Student: A tyrosine on one of the target's helices lies against the binder's first helix. What are these two proteins?

Tutor: The target is a YfiR family protein from Nitrosomonas, possibly a single domain of it: MKVAFLYNFAAYTEWPDRHGQDLNLCIYGDNPFGEHLQHLQQKKINGHEIIIRHTKNINDLSNCQMIFITQSVIGNLDDIIMLSHERPILTVADTPGTASQGIMLNMAVKEGKITFEANIITAKNSGLRLSSQLLRFASKVYQ

Student: And the starting minibinder is: MSVEDLLFDAVDQAKTAPDPAKITLGGKTYKLSSKQKENLLDALPIFASSLESIEDEEEAVERLMEVIEKAAQ

Predicted structure:
């Protein structure tokens, strides 16, 4: 289930010092997860609560620690890349081709299993560290 | 308890517990060395990638508990 992988992406990522902040996971565009997102609500990562936020307004995204870019808004991909550029915001999508364009993690389903591509150049430039425990299962790593 | 709740609890406890860890998952307490915590954290993404294909909630929980117990050996 893609929701379990959203949790794993956050749990296996290290942000620079966030001093006391909850993890704002922002869903940008139409919610593709339905009620499954409720499994994440109020769960903790490294002692910080996950807060799920939904928006279709790009101006709401600057305070997010993590953004899931839905297929419904993929036409705004360049704007998201610009907004998150060299900022500690984890960008995640499930639209083919986004990882090569600078999105940090892109999920896909292959043979009934969740797979993903990772762009560690973008992640490093944003001050984020993706754990080797996650990266070794990536189907492709842009580095 | 859903399989997702158990999975998220396993990841969070393994990442935040001090060494040596004493963590409680699925009503059982495990003492994990630093290496066993790393083994568990290595195994959990693999389980999560396959979770979509397991339709029976009880089977999913049983398989996750097997992953946890194998790591704790």
């Amino acid at each position: 289930m893609k929701v379990a992988f959203l949790y794993n992406f956050a749990a296996y990522t290290e942000w620079p010092d966030r001093h006391g902040q909850d993890l704002n996971l922002c869903i940008y565009g139409d919610n593709p997860f339905g009620e499954h997102l409720q499994h994440l609500q109020q769960k903790k990562i490294n002692g910080h609560e996950i807060i799920i936020r939904h928006t279709k307004n790009i101006n709401d995204l600057s305070n997010c620690q993590m953004i899931f870019i839905t297929q419904s808004v993929i036409g705004n991909l360049d704007d998201i890349i610009m907004l998150s550029h060299e900022r500690p915001i984890l960008t995640v999508a499930d639209t083919p081709g986004t990882a090569s364009q600078g999105i940090m993690l892109n999920m896909a389903v292959k043979e009934g299993k969740i797979t993903f591509e990772a762009n560690i150049i973008t992640a490093k430039n944003s001050g984020l560290r993706l754990s080797s425990q996650l990266l070794r299962f990536a189907s492709k790593v842009y580095q | 308890m859903s399989v997702e709740d158990l999975l998220f609890d396993a990841v969070d406890q393994a990442k935040t517990a001090p060494d040596p860890a004493k963590i409680t998952l699925g009503g059982k307490t495990y003492k994990l060395s630093s290496k066993q915590k790393e083994n568990l954290l290595d195994a959990l993404p693999i389980f999560a990638s396959s979770l979509e294909s397991i339709e029976d909630e009880e089977e999913a929980v049983e398989r996750l508990m097997e992953v946890i117990e194998k790591a704790a050996q």

Tutor: Every structure and binding effect here comes from computation, not experiment. Each round alters the incumbent, the best design so far. Changed residues are always the binder's, and the partners they touch are the target's.

Student: Round one makes D42->E and L44->Q in the second helix. D42 hydrogen-bonds to Q133 and forms a salt bridge with R136, while L44 grazes N8 and Y12. Does this sacrifice binding strength?

Tutor: Yes, predicted strength falls sharply, and no reliable complex emerges. A longer acid may misalign the bridge, or glutamine may disturb the helix's packing.

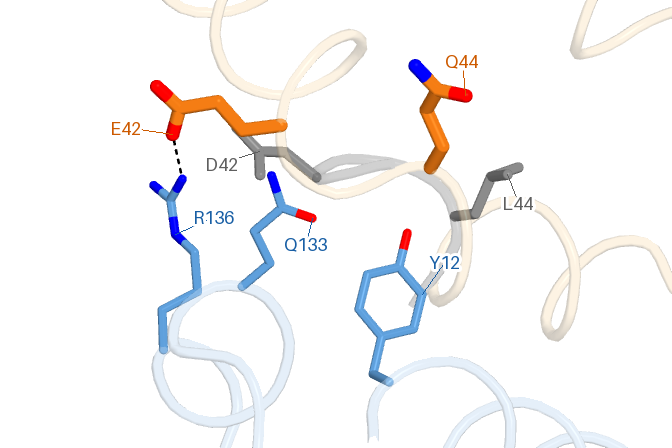
D42->E and L44->Q near target Y12, Q133 and R136, with old side chains gray, new ones orange and target residues blue. Only one of the repeated predictions is pictured each time, with dashes for its possible hydrogen bonds; the text goes by what most predictions agree on, which may be fewer bonds.

Student: Next come F8->A and L51->K. In the first helix, F8 rests against A4, Y7, H39, L40 and K43. In the second, L51 brushes M1 and A4. Could these tighten the hold?

Tutor: No, the modelled hold is far looser, with no dependable placement. Removing the ring probably leaves a cavity, though the lysine may contribute.

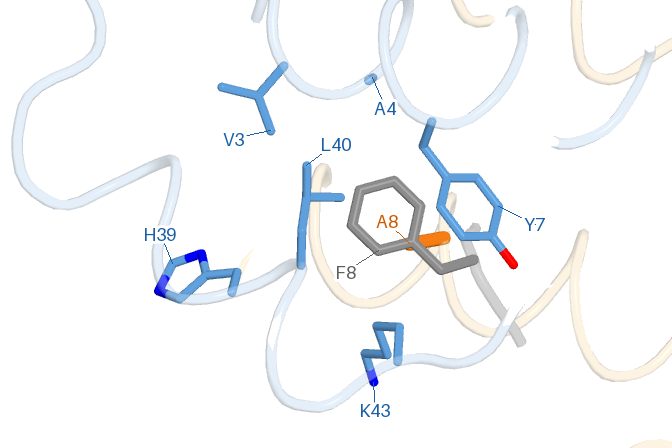
F8->A beside target V3, A4, Y7, H39, L40 and K43.

Student: S2, in the opening loop, just reaches H39, and L44 skims N8 and Y12. Briefly: S2->N with L44->V, and binding?

Tutor: No appreciable predicted effect. Both replacements stay on the fringe, which may explain the tolerance.

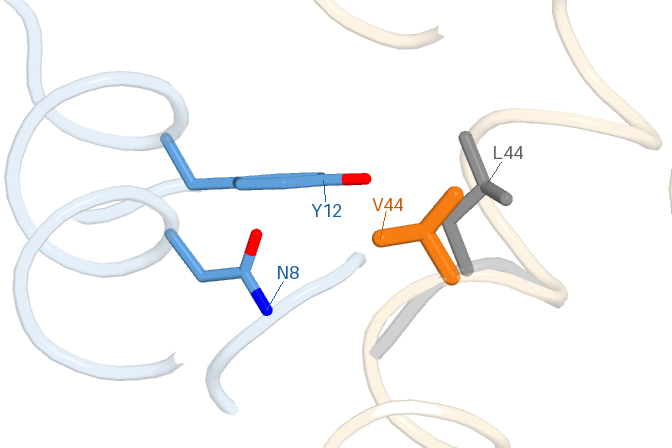
L44->V near target N8 and Y12.

Student: First-helix D12 touches K44 and hydrogen-bonds to the N46 backbone. Second-helix E52 bonds to the M1 backbone. Is it correct that D12->E with E52->I outperforms the incumbent?

Tutor: Correct, it is predicted to bind better and becomes the incumbent. E12 adds I45 packing and a bond to the G47 backbone, while I52 settles against V109, K113 and I114. Longer reach and nonpolar packing could both help.

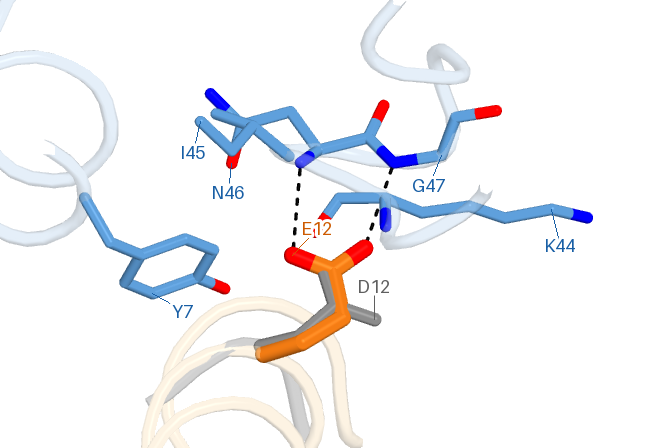
D12->E with target Y7, K44, I45, N46 and G47.

Student: S2 now hydrogen-bonds to H39, and second-helix S50 grazes G112 and K113. Can I order S2->I with S50->M without worrying about losing binding?

Tutor: No, predicted binding drops steeply, leaving no trustworthy arrangement. Isoleucine cannot make that hydrogen bond and methionine may crowd the edge, but the cause is unresolved.

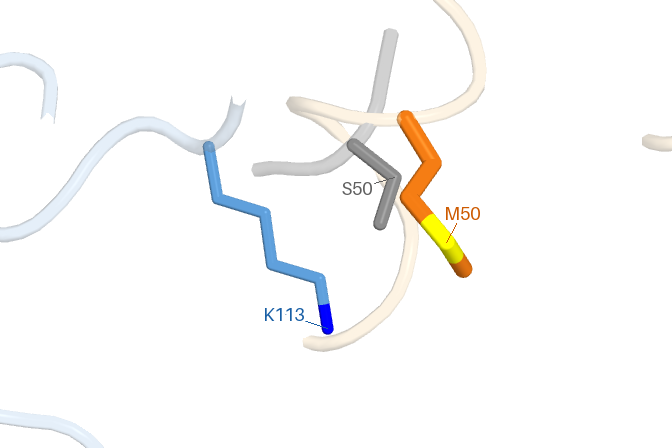
S50->M near target K113, overlaid on the earlier design's pose.

Student: First-helix K15 touches A11 and hydrogen-bonds to its backbone and to N46. Second-helix S49 touches F5 and shares a backbone bond with I114. Do K15->M and S49->M sacrifice strength?

Tutor: No, computed strength improves, and both are kept. M15 lies against A11 and Y12, and M49 against I114 and F116. Flexible nonpolar chains plausibly suit these greasy surfaces, though neither change earns separate credit.

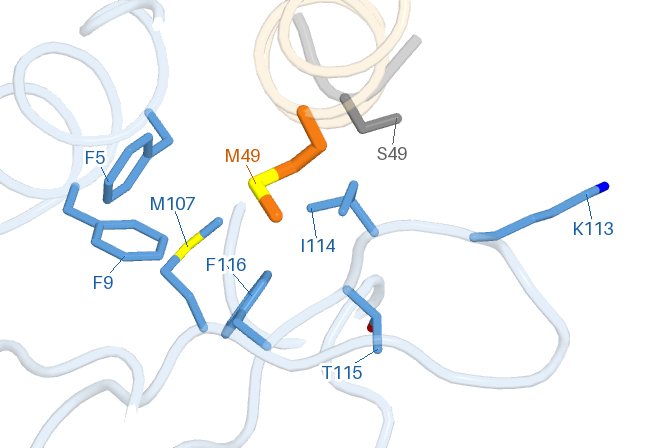
S49->M among target F5, F9, M107, K113, I114, T115 and F116.

Student: P45, within the second helix, contacts Y12 and F137. Could P45->M give a tighter hold?

Tutor: Yes, the predicted hold is tighter, so it joins the incumbent. M45 keeps both partners and adds F5, N8 and L134. It probably fills a hollow that proline leaves open, and removing proline may also relax the helix.

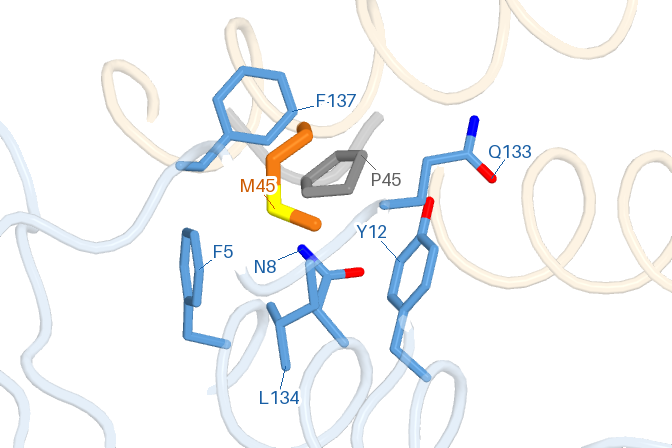
P45->M amid target F5, N8, Y12, Q133, L134 and F137.

Student: M15 sits against A11 and Y12. Briefly: M15->Y and binding?

Tutor: It badly impairs predicted binding. Y15 keeps Y12 but loses A11, suggesting that the rigid ring fits poorly in these surroundings.

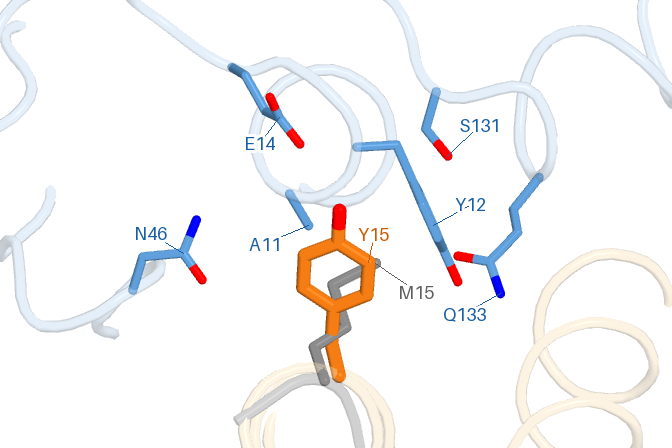
M15->Y with target A11, Y12, E14, N46, S131 and Q133.

Student: A72, in the third helix, has no lasting target contact. Does A72->S outperform the incumbent?

Tutor: No, computed performance is on par, and the incumbent stays. Serine also remains off the interface, presumably why it matters so little.

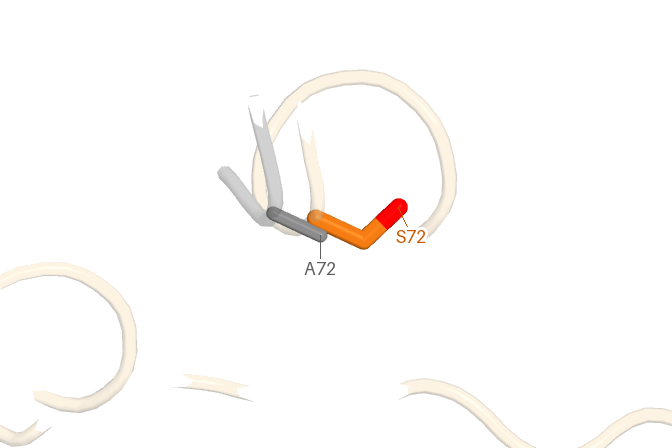
A72->S, with no target residue close enough to draw.

Student: Can I safely order M15->Y, at that A11 and Y12 contact, with L32->F, at a strand position off the interface?

Tutor: No, expected binding falls heavily, and no convincing complex forms. Tyrosine alone is already costly, so phenylalanine's share is unclear.

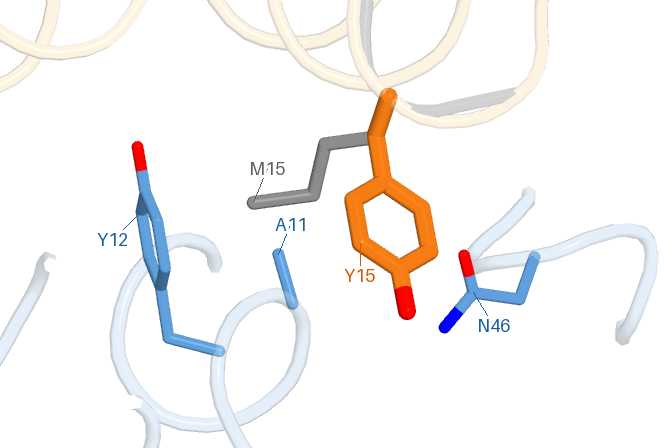
M15->Y near target A11, Y12 and N46, overlaid on the earlier design's pose.

Student: I52 nestles against V109, K113 and I114. Does I52->K sacrifice strength?

Tutor: Yes, predicted strength declines. K52 retains only V109, and the binder's S53 loses its bond to the G112 backbone. This patch seems to prefer nonpolar bulk, and target K113 may repel another positive charge.

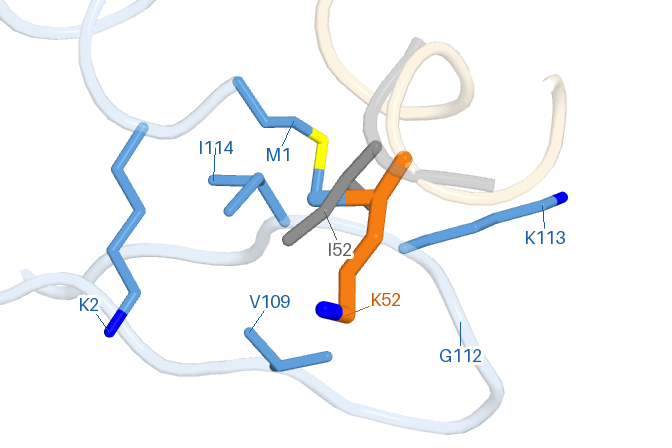
I52->K beside target M1, K2, V109, G112, K113 and I114.

Student: M15 covers A11 and Y12, while S50 hardly reaches G112 and K113. Could M15->Y with S50->N tighten the hold?

Tutor: No, the modelled hold is looser. N50 meets K113, which may soften the loss, but Y15 again misses A11.

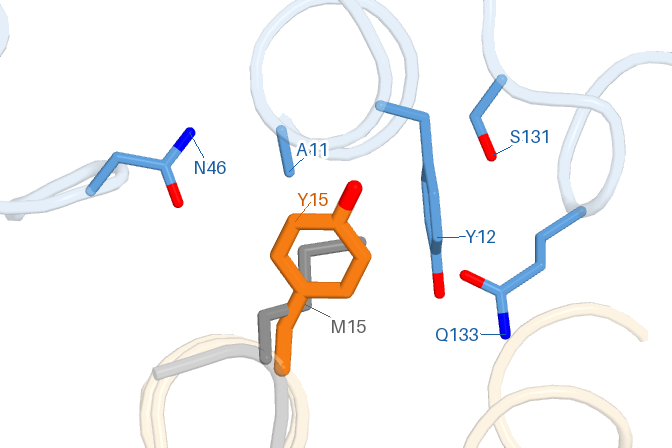
M15->Y with target A11, Y12, N46, S131 and Q133.

Student: Now M15->Y, at the same contact, comes with S34->K, at a second-helix position clear of the target. Briefly, the effect on binding?

Tutor: It is predicted to suffer. Y15 holds only Y12, and K34 finds no steady partner. The contacts don't explain why the loss is smaller than with tyrosine alone.

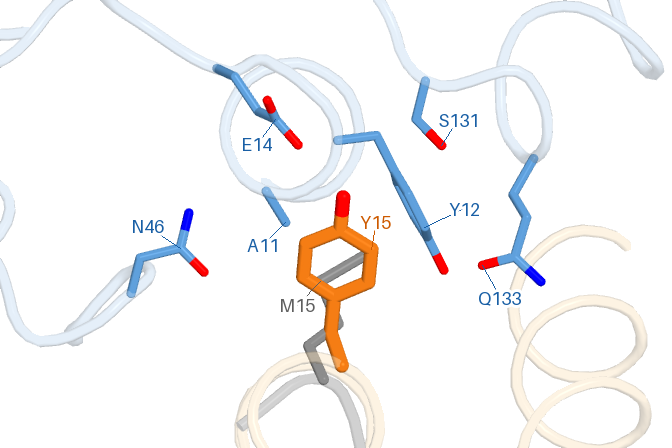
M15->Y near target A11, Y12, E14, N46, S131 and Q133.

Student: First-helix V11 leans on Y7, and third-helix V67 is off the interface. Is it correct that V11->L with V67->I beats the incumbent?

Tutor: Incorrect, it is predicted to underperform. L11 still meets Y7 and I67 stays clear, but F8's backbone bond with Y7 disappears. The extra bulk may shift the helix.

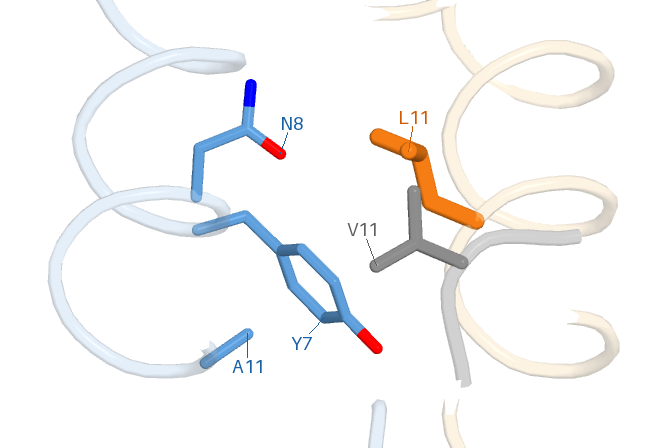
V11->L beside target Y7, N8 and A11.

Student: F8 now touches V3, A4, Y7, H39, L40 and K43, and second-helix A48 touches F5. Can I order F8->V with A48->V and keep binding?

Tutor: No, predicted binding drops greatly. V48 adds A4, but V8 has no stable contact, and the salt bridge from binder D5 to K43 vanishes. Both rounds that shrink F8 fare badly, implicating the ring, although each includes another change.

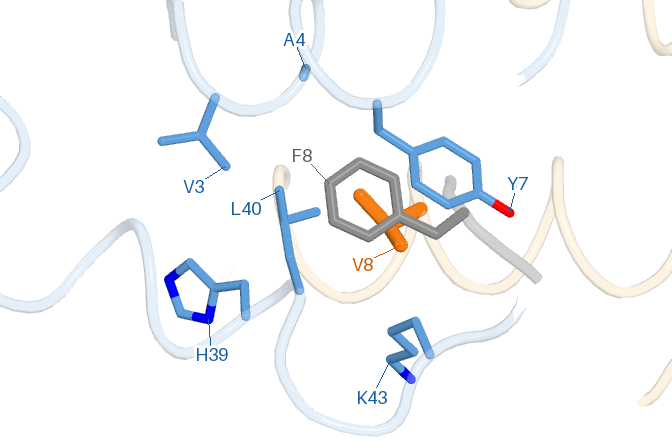
F8->V among target V3, A4, Y7, H39, L40 and K43.

Student: With V11 on Y7, and M15 on A11 and Y12, does V11->L with M15->Y sacrifice strength?

Tutor: No, computed strength is roughly preserved, and the incumbent stays. L11 keeps Y7, while Y15 touches Y7, A11, Y12 and I45 and hydrogen-bonds to N8. Leucine apparently lets the ring sit differently, but lost contacts, including binder D5's salt bridge, may offset the gain.

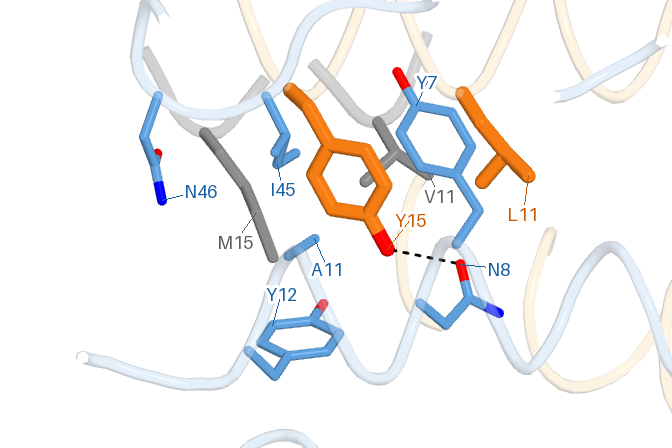
M15->Y and V11->L with target Y7, N8, A11, Y12, I45 and N46.

Student: Which design is best overall?

Tutor: The one carrying D12->E, K15->M, P45->M, S49->M and E52->I. It has a confidently modelled interface and is predicted to bind far better than the start: MSVEDLLFDAVEQAMTAPDPAKITLGGKTYKLSSKQKENLLDALMIFAMSLISIEDEEEAVERLMEVIEKAAQ

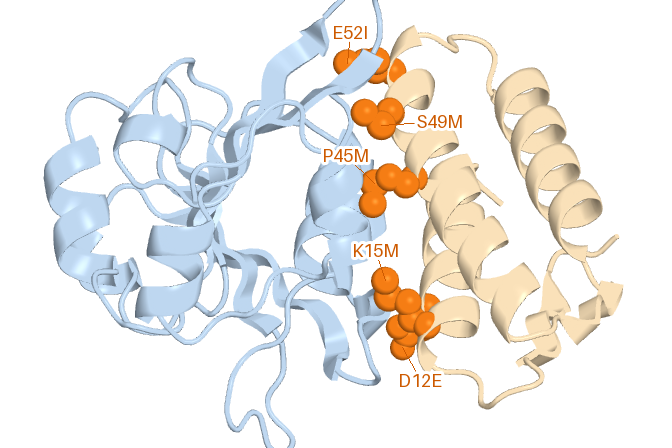
The final complex, with the target pale blue, the binder pale orange and side chains differing from the start as orange spheres.

Student: So what does this target want?

Tutor: The predictions favor a large ring at binder position 8, against target Y7, H39 and L40. They favor methionine at 15 beside A11 and Y12, methionines at 45 and 49 around F5, and isoleucine at 52 against V109 and I114. At the rim, the best design uses acids: D5 for target K43, E12 for the N46 and G47 backbone, and D42 for R136.

They argue against shrinking F8, placing lysine at 52, or putting tyrosine at 15, which only breaks even alongside L11. Paired changes also suggest caution about lengthening D42 or adding greasy bulk at 2 and 50.